Scientist: The target is a phage protein from Pseudomonadota: MNKKPPKSYMSEEEREKLRARGISQNNIYVFESRAADKANDDKTSWEWLAMAELPAPALLGLKKRCGAQFIRDMGFPTRRADAEYGQDWLDRDIIIASVPF

The starting nanobody, numbered sequentially like the target, is: EVQLLESGGGLVQPGGSLRLSCAASGFTLSFYLTSWVRQAPGKGPEWVSGISGSGDFTYYADSVKGRFTISRDNSKNTLYLQMNSLRAEDTAVYYCARIEPFYPDGGSYYRGQGTLVTVSS

In silico complex, binder last:
Amino acid sequence: MNKKPPKSYMSEEEREKLRARGISQNNIYVFESRAADKANDDKTSWEWLAMAELPAPALLGLKKRCGAQFIRDMGFPTRRADAEYGQDWLDRDIIIASVPF
Amino acid sequence: EVQLLESGGGLVQPGGSLRLSCAASGFTLSFYLTSWVRQAPGKGPEWVSGISGSGDFTYYADSVKGRFTISRDNSKNTLYLQMNSLRAEDTAVYYCARIEPFYPDGGSYYRGQGTLVTVSS
Repeated sequence: MNKKPPKSYMSEEEREKLRARGISQNNIYVFESRAADKANDDKTSWEWLAMAELPAPALLGLKKRCGAQFIRDMGFPTRRADAEYGQDWLDRDIIIASVPF
Repeated sequence: EVQLLESGGGLVQPGGSLRLSCAASGFTLSFYLTSWVRQAPGKGPEWVSGISGSGDFTYYADSVKGRFTISRDNSKNTLYLQMNSLRAEDTAVYYCARIEPFYPDGGSYYRGQGTLVTVSS
């Protein structure tokens, strides 16, 4: 599923420097998210973050703070959370002591 | 510094209504995703409702849809939760929270001290 790329607050030179350091595309999305946040563009920051394949506990934490429908609407990749919690995890209450409120 | 201050909680009979307020300072509400989360006695936290920074999208837990309405007054930098048709199971401490995109920060959300809502006959 291809998403329209969000507005970038990073230059291509900055991205290429990250790639040269071995930074994955997944983490480059996280850098783009932080750049948008520094520019006070919260919507763009979320759109970039939703391109990243987040660790399962991080995505579960987002569900607990934003609700399942937000996860669906933004289109967050769920592969890692699906593998960890089962493919129906968005519809279930998952209780993990280590997930922050 | 970022601060959120909840108010408007109290004791109400089943079927009643309350309006919670969350006064934000140190940041502009309309720039951020914000949510209401509640914690009932002896239970873990439960997300209730959320509103996008633009206000274009509102979200509700299934348990409150049709009864609760999230809204925001940008001129007062204040978030609201209108709670109607209250039930005993709505009894909880209600928190408002600014939700951060960054997952590595673990604590990348800000919340207030909460306001207690008790629904009892």

All structures and binding effects here come from computation, not experiment.

What does changing binder Glu100 to Lys in CDR3 do?

Colleague: Predicted affinity rises. Glu100 sits near the target's Asp37, negative against negative, whereas Lys only grazes Asp37 and Trp46. Binder Phe102 loses its contact with Asp37, so the gain probably reflects relief of repulsion more than packing. This candidate becomes the reference, the design that further substitutions build on.

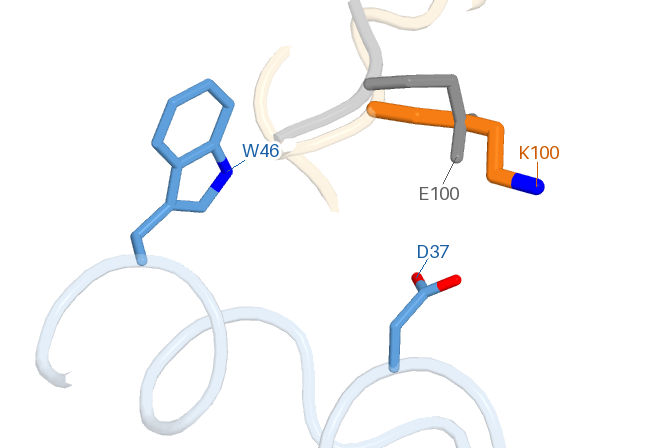
Glu100 to Lys, with the old side chain gray, the new one orange, and target Asp37 and Trp46 blue. These views use one predicted model apiece and draw its polar contacts as dashes; the text goes by what most predictions agree on, which may be fewer bonds.

Scientist: What about Tyr32 to Asn in CDR1, Tyr59 to Met in CDR2 and Pro101 to Tyr in CDR3, together?

Colleague: That candidate is far less likely to bind, by the model. In the reference, Tyr32 meets target Asn40 and Asp42, Tyr59 meets Gln69, Phe70 and Asp73, and Pro101 rests against Ser45 and Trp46. The variant cannot be placed reliably, and no single substitution can be blamed.

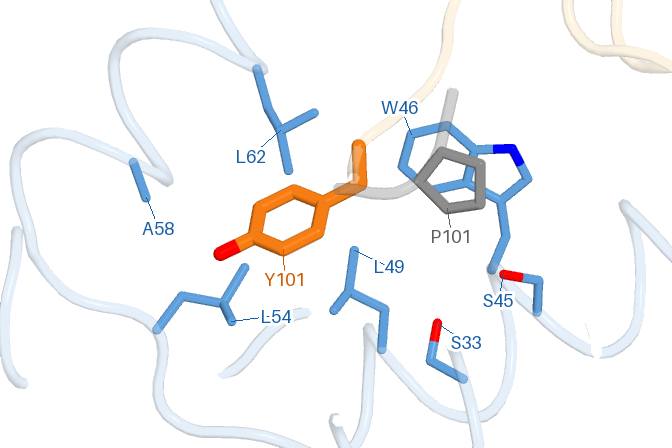
Pro101 to Tyr, near target Ser45, Trp46 and Leu49.

Scientist: And Ser35 to Glu, in CDR1?

Colleague: Predicted affinity falls sharply. Ser35 hydrogen-bonds to the backbone of target Arg65, and with Glu no dependable complex emerges. A longer, charged side chain may not fit so near that backbone.

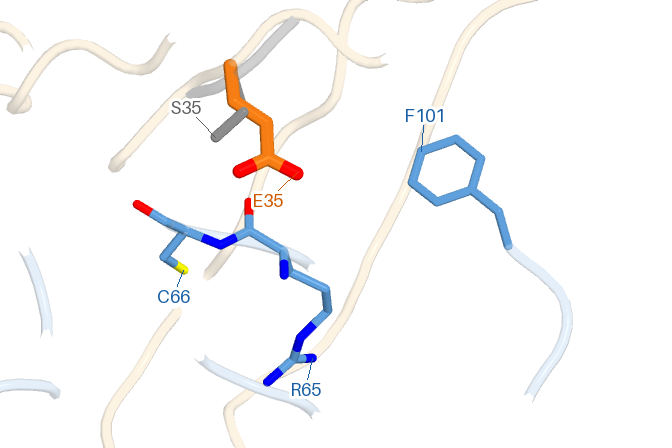
Ser35 to Glu, laid onto the reference pose beside target Arg65, Cys66 and Phe101.

Scientist: How does Ser35 to Val fare?

Colleague: It also underperforms badly in silico, with no clear binding arrangement. Val is small but branched and has no hydroxyl, which suggests that serine's hydrogen bond, its compactness or both matter.

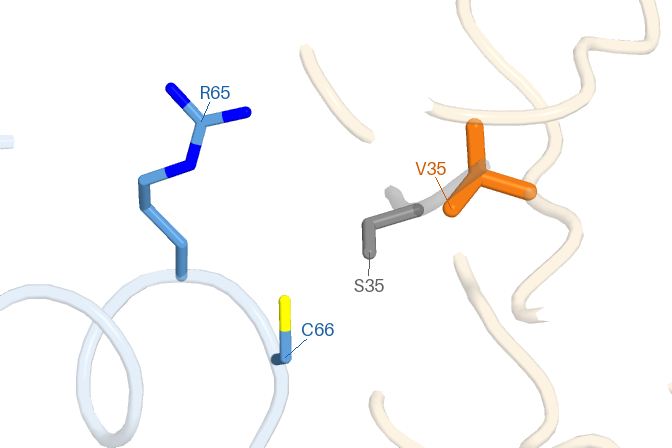
Ser35 to Val, beside target Arg65 and Cys66.

Scientist: Suppose Ser35 to Arg comes with Pro101 to Ser and Tyr109 to Val in CDR3?

Colleague: The combination is predicted to be very harmful. It replaces the serine bonded to target Arg65, the proline against Ser45 and Trp46, and the tyrosine against target Phe101. The new contacts are too uncertain to interpret. Losing Ser35 could be enough, but the effects cannot be separated.

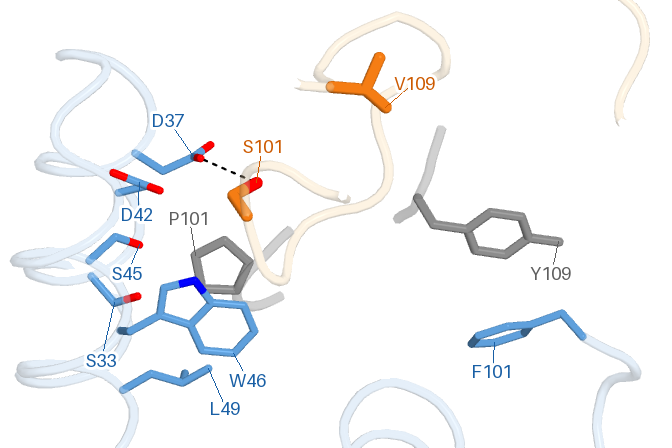
Pro101 to Ser and Tyr109 to Val, with target Ser45, Trp46 and Phe101.

Scientist: What happens with Phe31 to Asp in CDR1, plus Ser108 to Asn and Tyr109 to Asp in CDR3?

Colleague: This candidate outperforms the reference in silico, and all three substitutions carry forward. Position 109 trades packing against target Phe101 for a salt bridge with Arg65. Asn108 brushes Phe101, where Ser had no stable contact, and position 31 still only skims Asp42.

The binder also shifts. Its Lys100 gains a backbone hydrogen bond to Arg65, and its Phe102 reaches Val30 and Ser33. Meanwhile, binder Tyr32 and Leu33 lose hydrogen bonds to Asn40 and Asp42, respectively, and binder Tyr95 leaves Phe101. The salt bridge plausibly contributes, though no candidate isolates it.

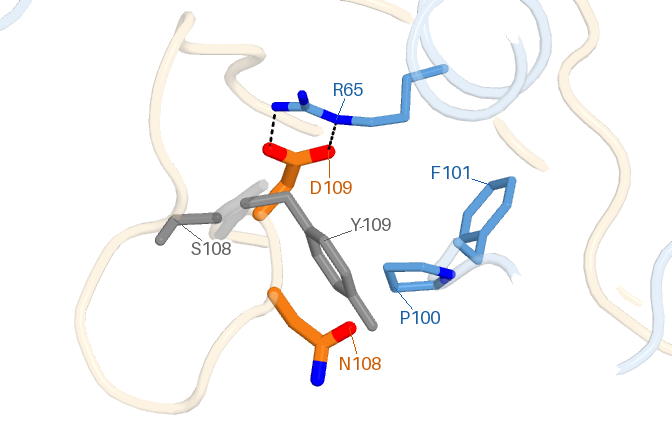
Tyr109 to Asp and Ser108 to Asn, with target Arg65, Pro100 and Phe101.

Scientist: What does Ile99 to Leu do in CDR3?

Colleague: Predicted affinity is much lower. Ile lies against target Trp46 and Arg65, while Leu meets Cys66 instead, and binder Phe102 loses Val30. The two side chains are equal in size, so the position of the branch seems to matter.

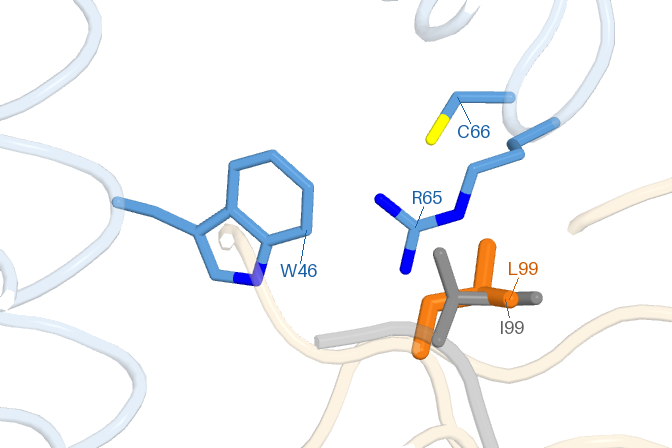
Ile99 to Leu, among target Trp46, Arg65 and Cys66.

Scientist: And Ile99 to Gln?

Colleague: Predicted affinity falls. Gln hydrogen-bonds to target Arg65 and lies against it and Cys66, and binder Tyr103 also bonds to Arg65. However, the Trp46 contact disappears, as does binder Asp109's salt bridge. Both replacements give up Trp46, and the added hydrogen bonds may compensate only partly.

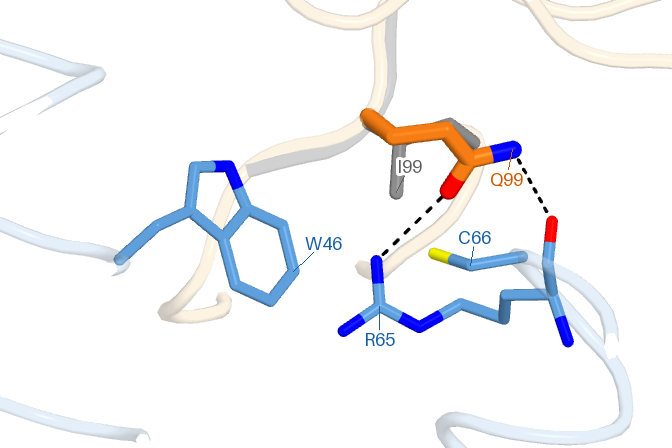
Ile99 to Gln, among target Trp46, Arg65 and Cys66.

Scientist: How about Tyr32 to Ser?

Colleague: It is predicted to be helpful, and this candidate becomes the reference. Tyr merely leans on target Asp42, whereas Ser hydrogen-bonds to it. Binder Arg98 also gains a salt bridge with Asp42 and a hydrogen bond to Asn40, perhaps because removing the ring makes room.

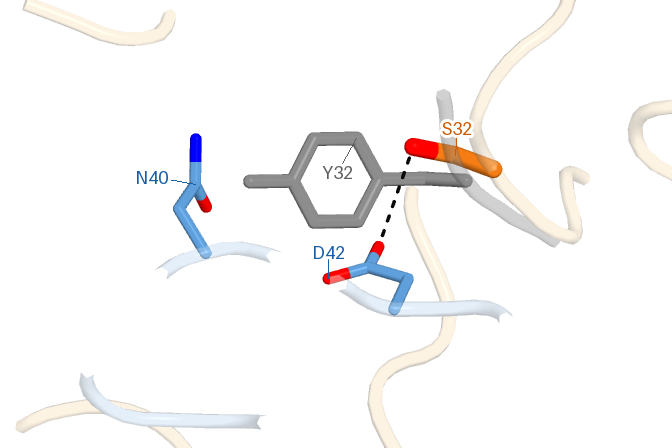
Tyr32 to Ser, with target Asn40 and Asp42.

Scientist: What comes of Asp31 to Tyr, with Phe57 to Leu and Tyr59 to Thr in CDR2?

Colleague: By the model, that candidate is much less likely to bind. Position 31 stays at the fringe of target Asp42 and Lys43. Leu57 settles against Gln69, Phe70 and Asp73, where Phe only grazed Asp73. Thr59 keeps Gln69 but loses Phe70 and the hydrogen bond to Asp73. Losing tyrosine's reach is a plausible cause, though the other substitutions may contribute.

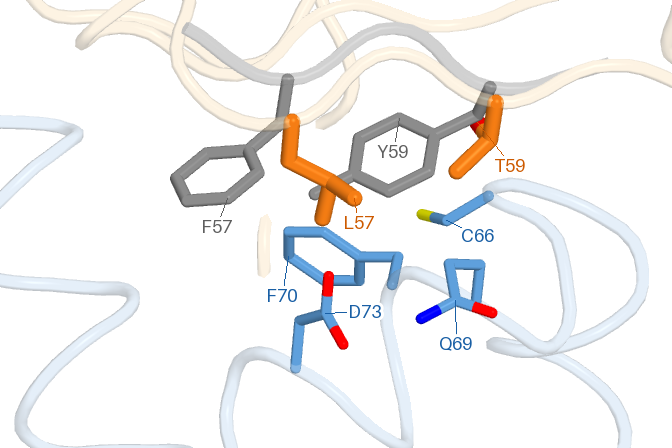
Tyr59 to Thr and Phe57 to Leu, with target Gln69, Phe70 and Asp73.

Scientist: And Pro101 to Leu by itself?

Colleague: Predicted affinity falls steeply. Pro fits against target Ser45 and Trp46, and the Leu variant has no trustworthy placement. Proline's rigid ring may hold CDR3 in shape, which would also fit the combinations carrying Tyr or Ser here.

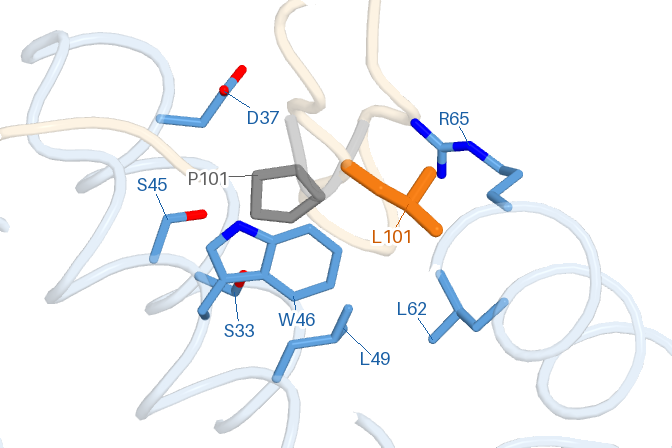
Pro101 to Leu, laid onto the reference pose near target Ser45, Trp46 and Leu49.

Scientist: What about Tyr59 to Lys, Ile99 to Phe and Lys100 to Leu together?

Colleague: The candidate greatly underperforms in silico. In the reference, Tyr59 meets target Gln69, Phe70 and Asp73, and Ile99 meets Trp46 and Arg65. Lys100 by now forms salt bridges with Asp37 and Asp42 and hydrogen-bonds to Asn40. With no credible complex for the variant, the contacts cannot show which change matters most.

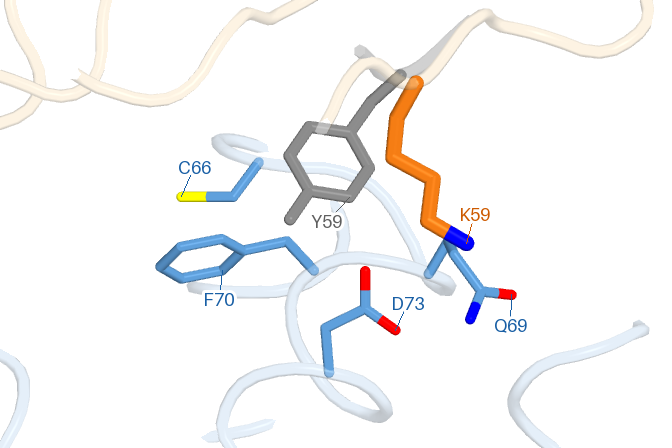
Tyr59 to Lys, laid onto the reference pose beside target Gln69, Phe70 and Asp73.

Scientist: How does Ser32 to Asp compare?

Colleague: Predicted affinity is far lower. The hydrogen bond to target Asp42 gives way to contact between two negative charges, which probably repel. Elsewhere, binder Arg98 loses its bond to Asn40, while Phe102 and Tyr103 come away from target Ser33 and Arg65, respectively.

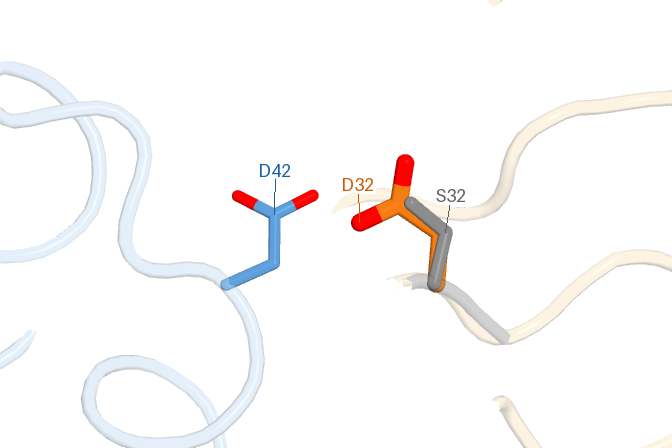
Ser32 to Asp, beside target Asp42.

Scientist: And Phe102 to Leu, in CDR3?

Colleague: That is predicted to be strongly harmful. Phe spans target Val30, Ser33, Arg34, Asp37 and Leu49, while Leu retains only Asp37. Binder Tyr103 also moves from Arg65 to Leu54 and Ala58. This helical surface seems to need the broad ring to cover it.

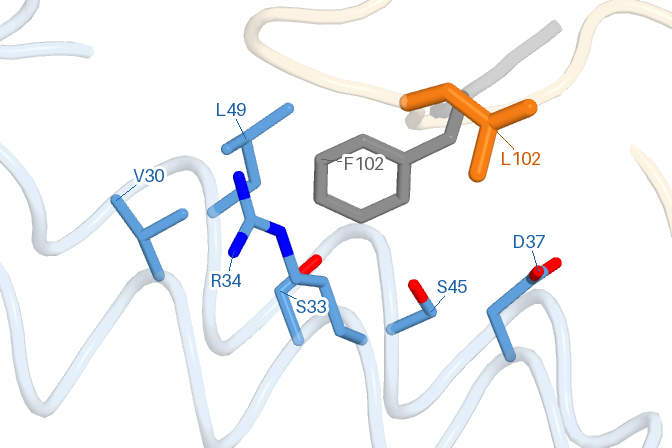
Phe102 to Leu, with target Val30, Ser33, Arg34, Asp37 and Leu49.

Scientist: What does Ser32 to Arg do?

Colleague: The candidate is less likely to bind, by the model. Arg replaces serine's hydrogen bond to target Asp42 with a salt bridge and also bonds to Asn40. Binder Tyr59 gains packing against Asp73, and Tyr103 a hydrogen bond to Arg65. These contacts do not explain the decline, though confining a long, flexible side chain may carry a cost.

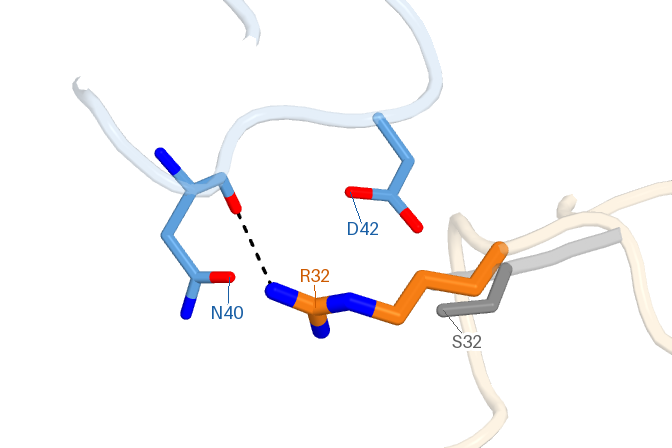
Ser32 to Arg, with target Asn40 and Asp42.

Scientist: And Lys100 to Leu alone?

Colleague: Predicted affinity falls a long way. Leu keeps the backbone hydrogen bond to target Arg65 but loses the salt bridges with Asp37 and Asp42 and the bond to Asn40. Binder Phe102 and Tyr103 lose packing too. Since Lys beats both Glu and Leu, this acidic patch appears to favor a positive charge.

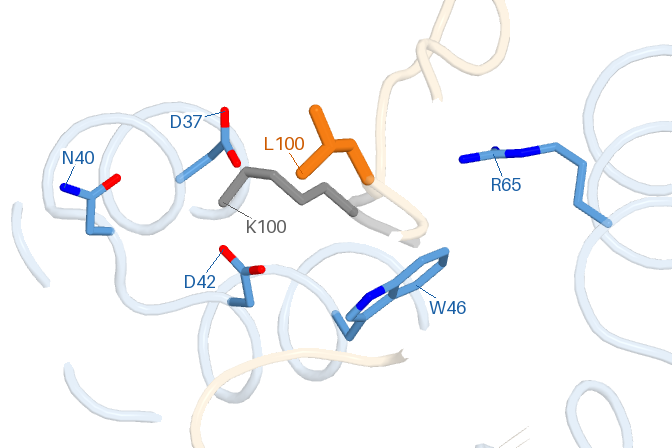
Lys100 to Leu, with target Asp37, Asn40, Asp42 and Arg65.

Scientist: Which candidate comes out best overall?

Colleague: The one carrying Phe31 to Asp, Tyr32 to Ser, Glu100 to Lys, Ser108 to Asn and Tyr109 to Asp. Its predicted affinity is far higher than the starting design's, and its interface is modelled with moderate confidence. Its sequence is: EVQLLESGGGLVQPGGSLRLSCAASGFTLSDSLTSWVRQAPGKGPEWVSGISGSGDFTYYADSVKGRFTISRDNSKNTLYLQMNSLRAEDTAVYYCARIKPFYPDGGNDYRGQGTLVTVSS

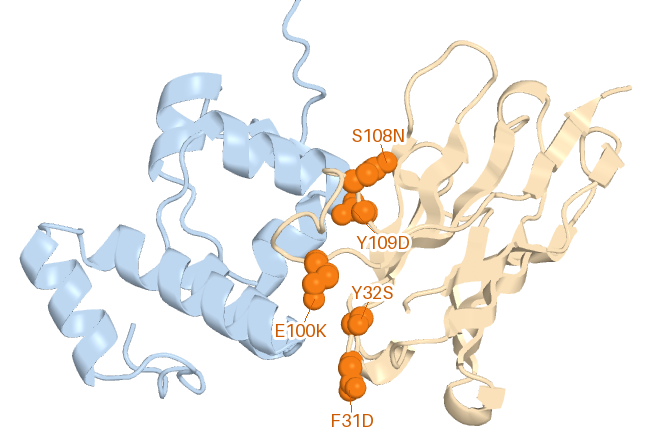
The whole complex, with the target pale blue, the binder pale orange, and side chains that differ from the start as orange spheres.

Scientist: So what does this target want from a binder?

Colleague: The predictions favor positive charges and hydrogen-bond donors facing target Asp37, Asn40 and Asp42, supplied by binder Lys100, Arg98 and a small Ser32. An acid at binder position 109 suits target Arg65, although its benefit appears only in combination.

They also favor closely matched shapes: Ile99 and Pro101 at target Trp46, and an aromatic Phe102 across the helix from Val30 to Asp37. Binder Leu33, Trp47 and Tyr103 add packing but are never varied, and Tyr59, which reaches target Phe70 and Asp73, changes only alongside other residues. Binder Ser35 seems worth keeping, though that evidence predates the shift in pose.

The predictions argue against acids at binder positions 32 and 100, bulk at 32, and Leu in place of any residue from 99 to 102. Extra hydrogen bonds alone, as with Gln99 or Arg32, do not ensure higher predicted affinity.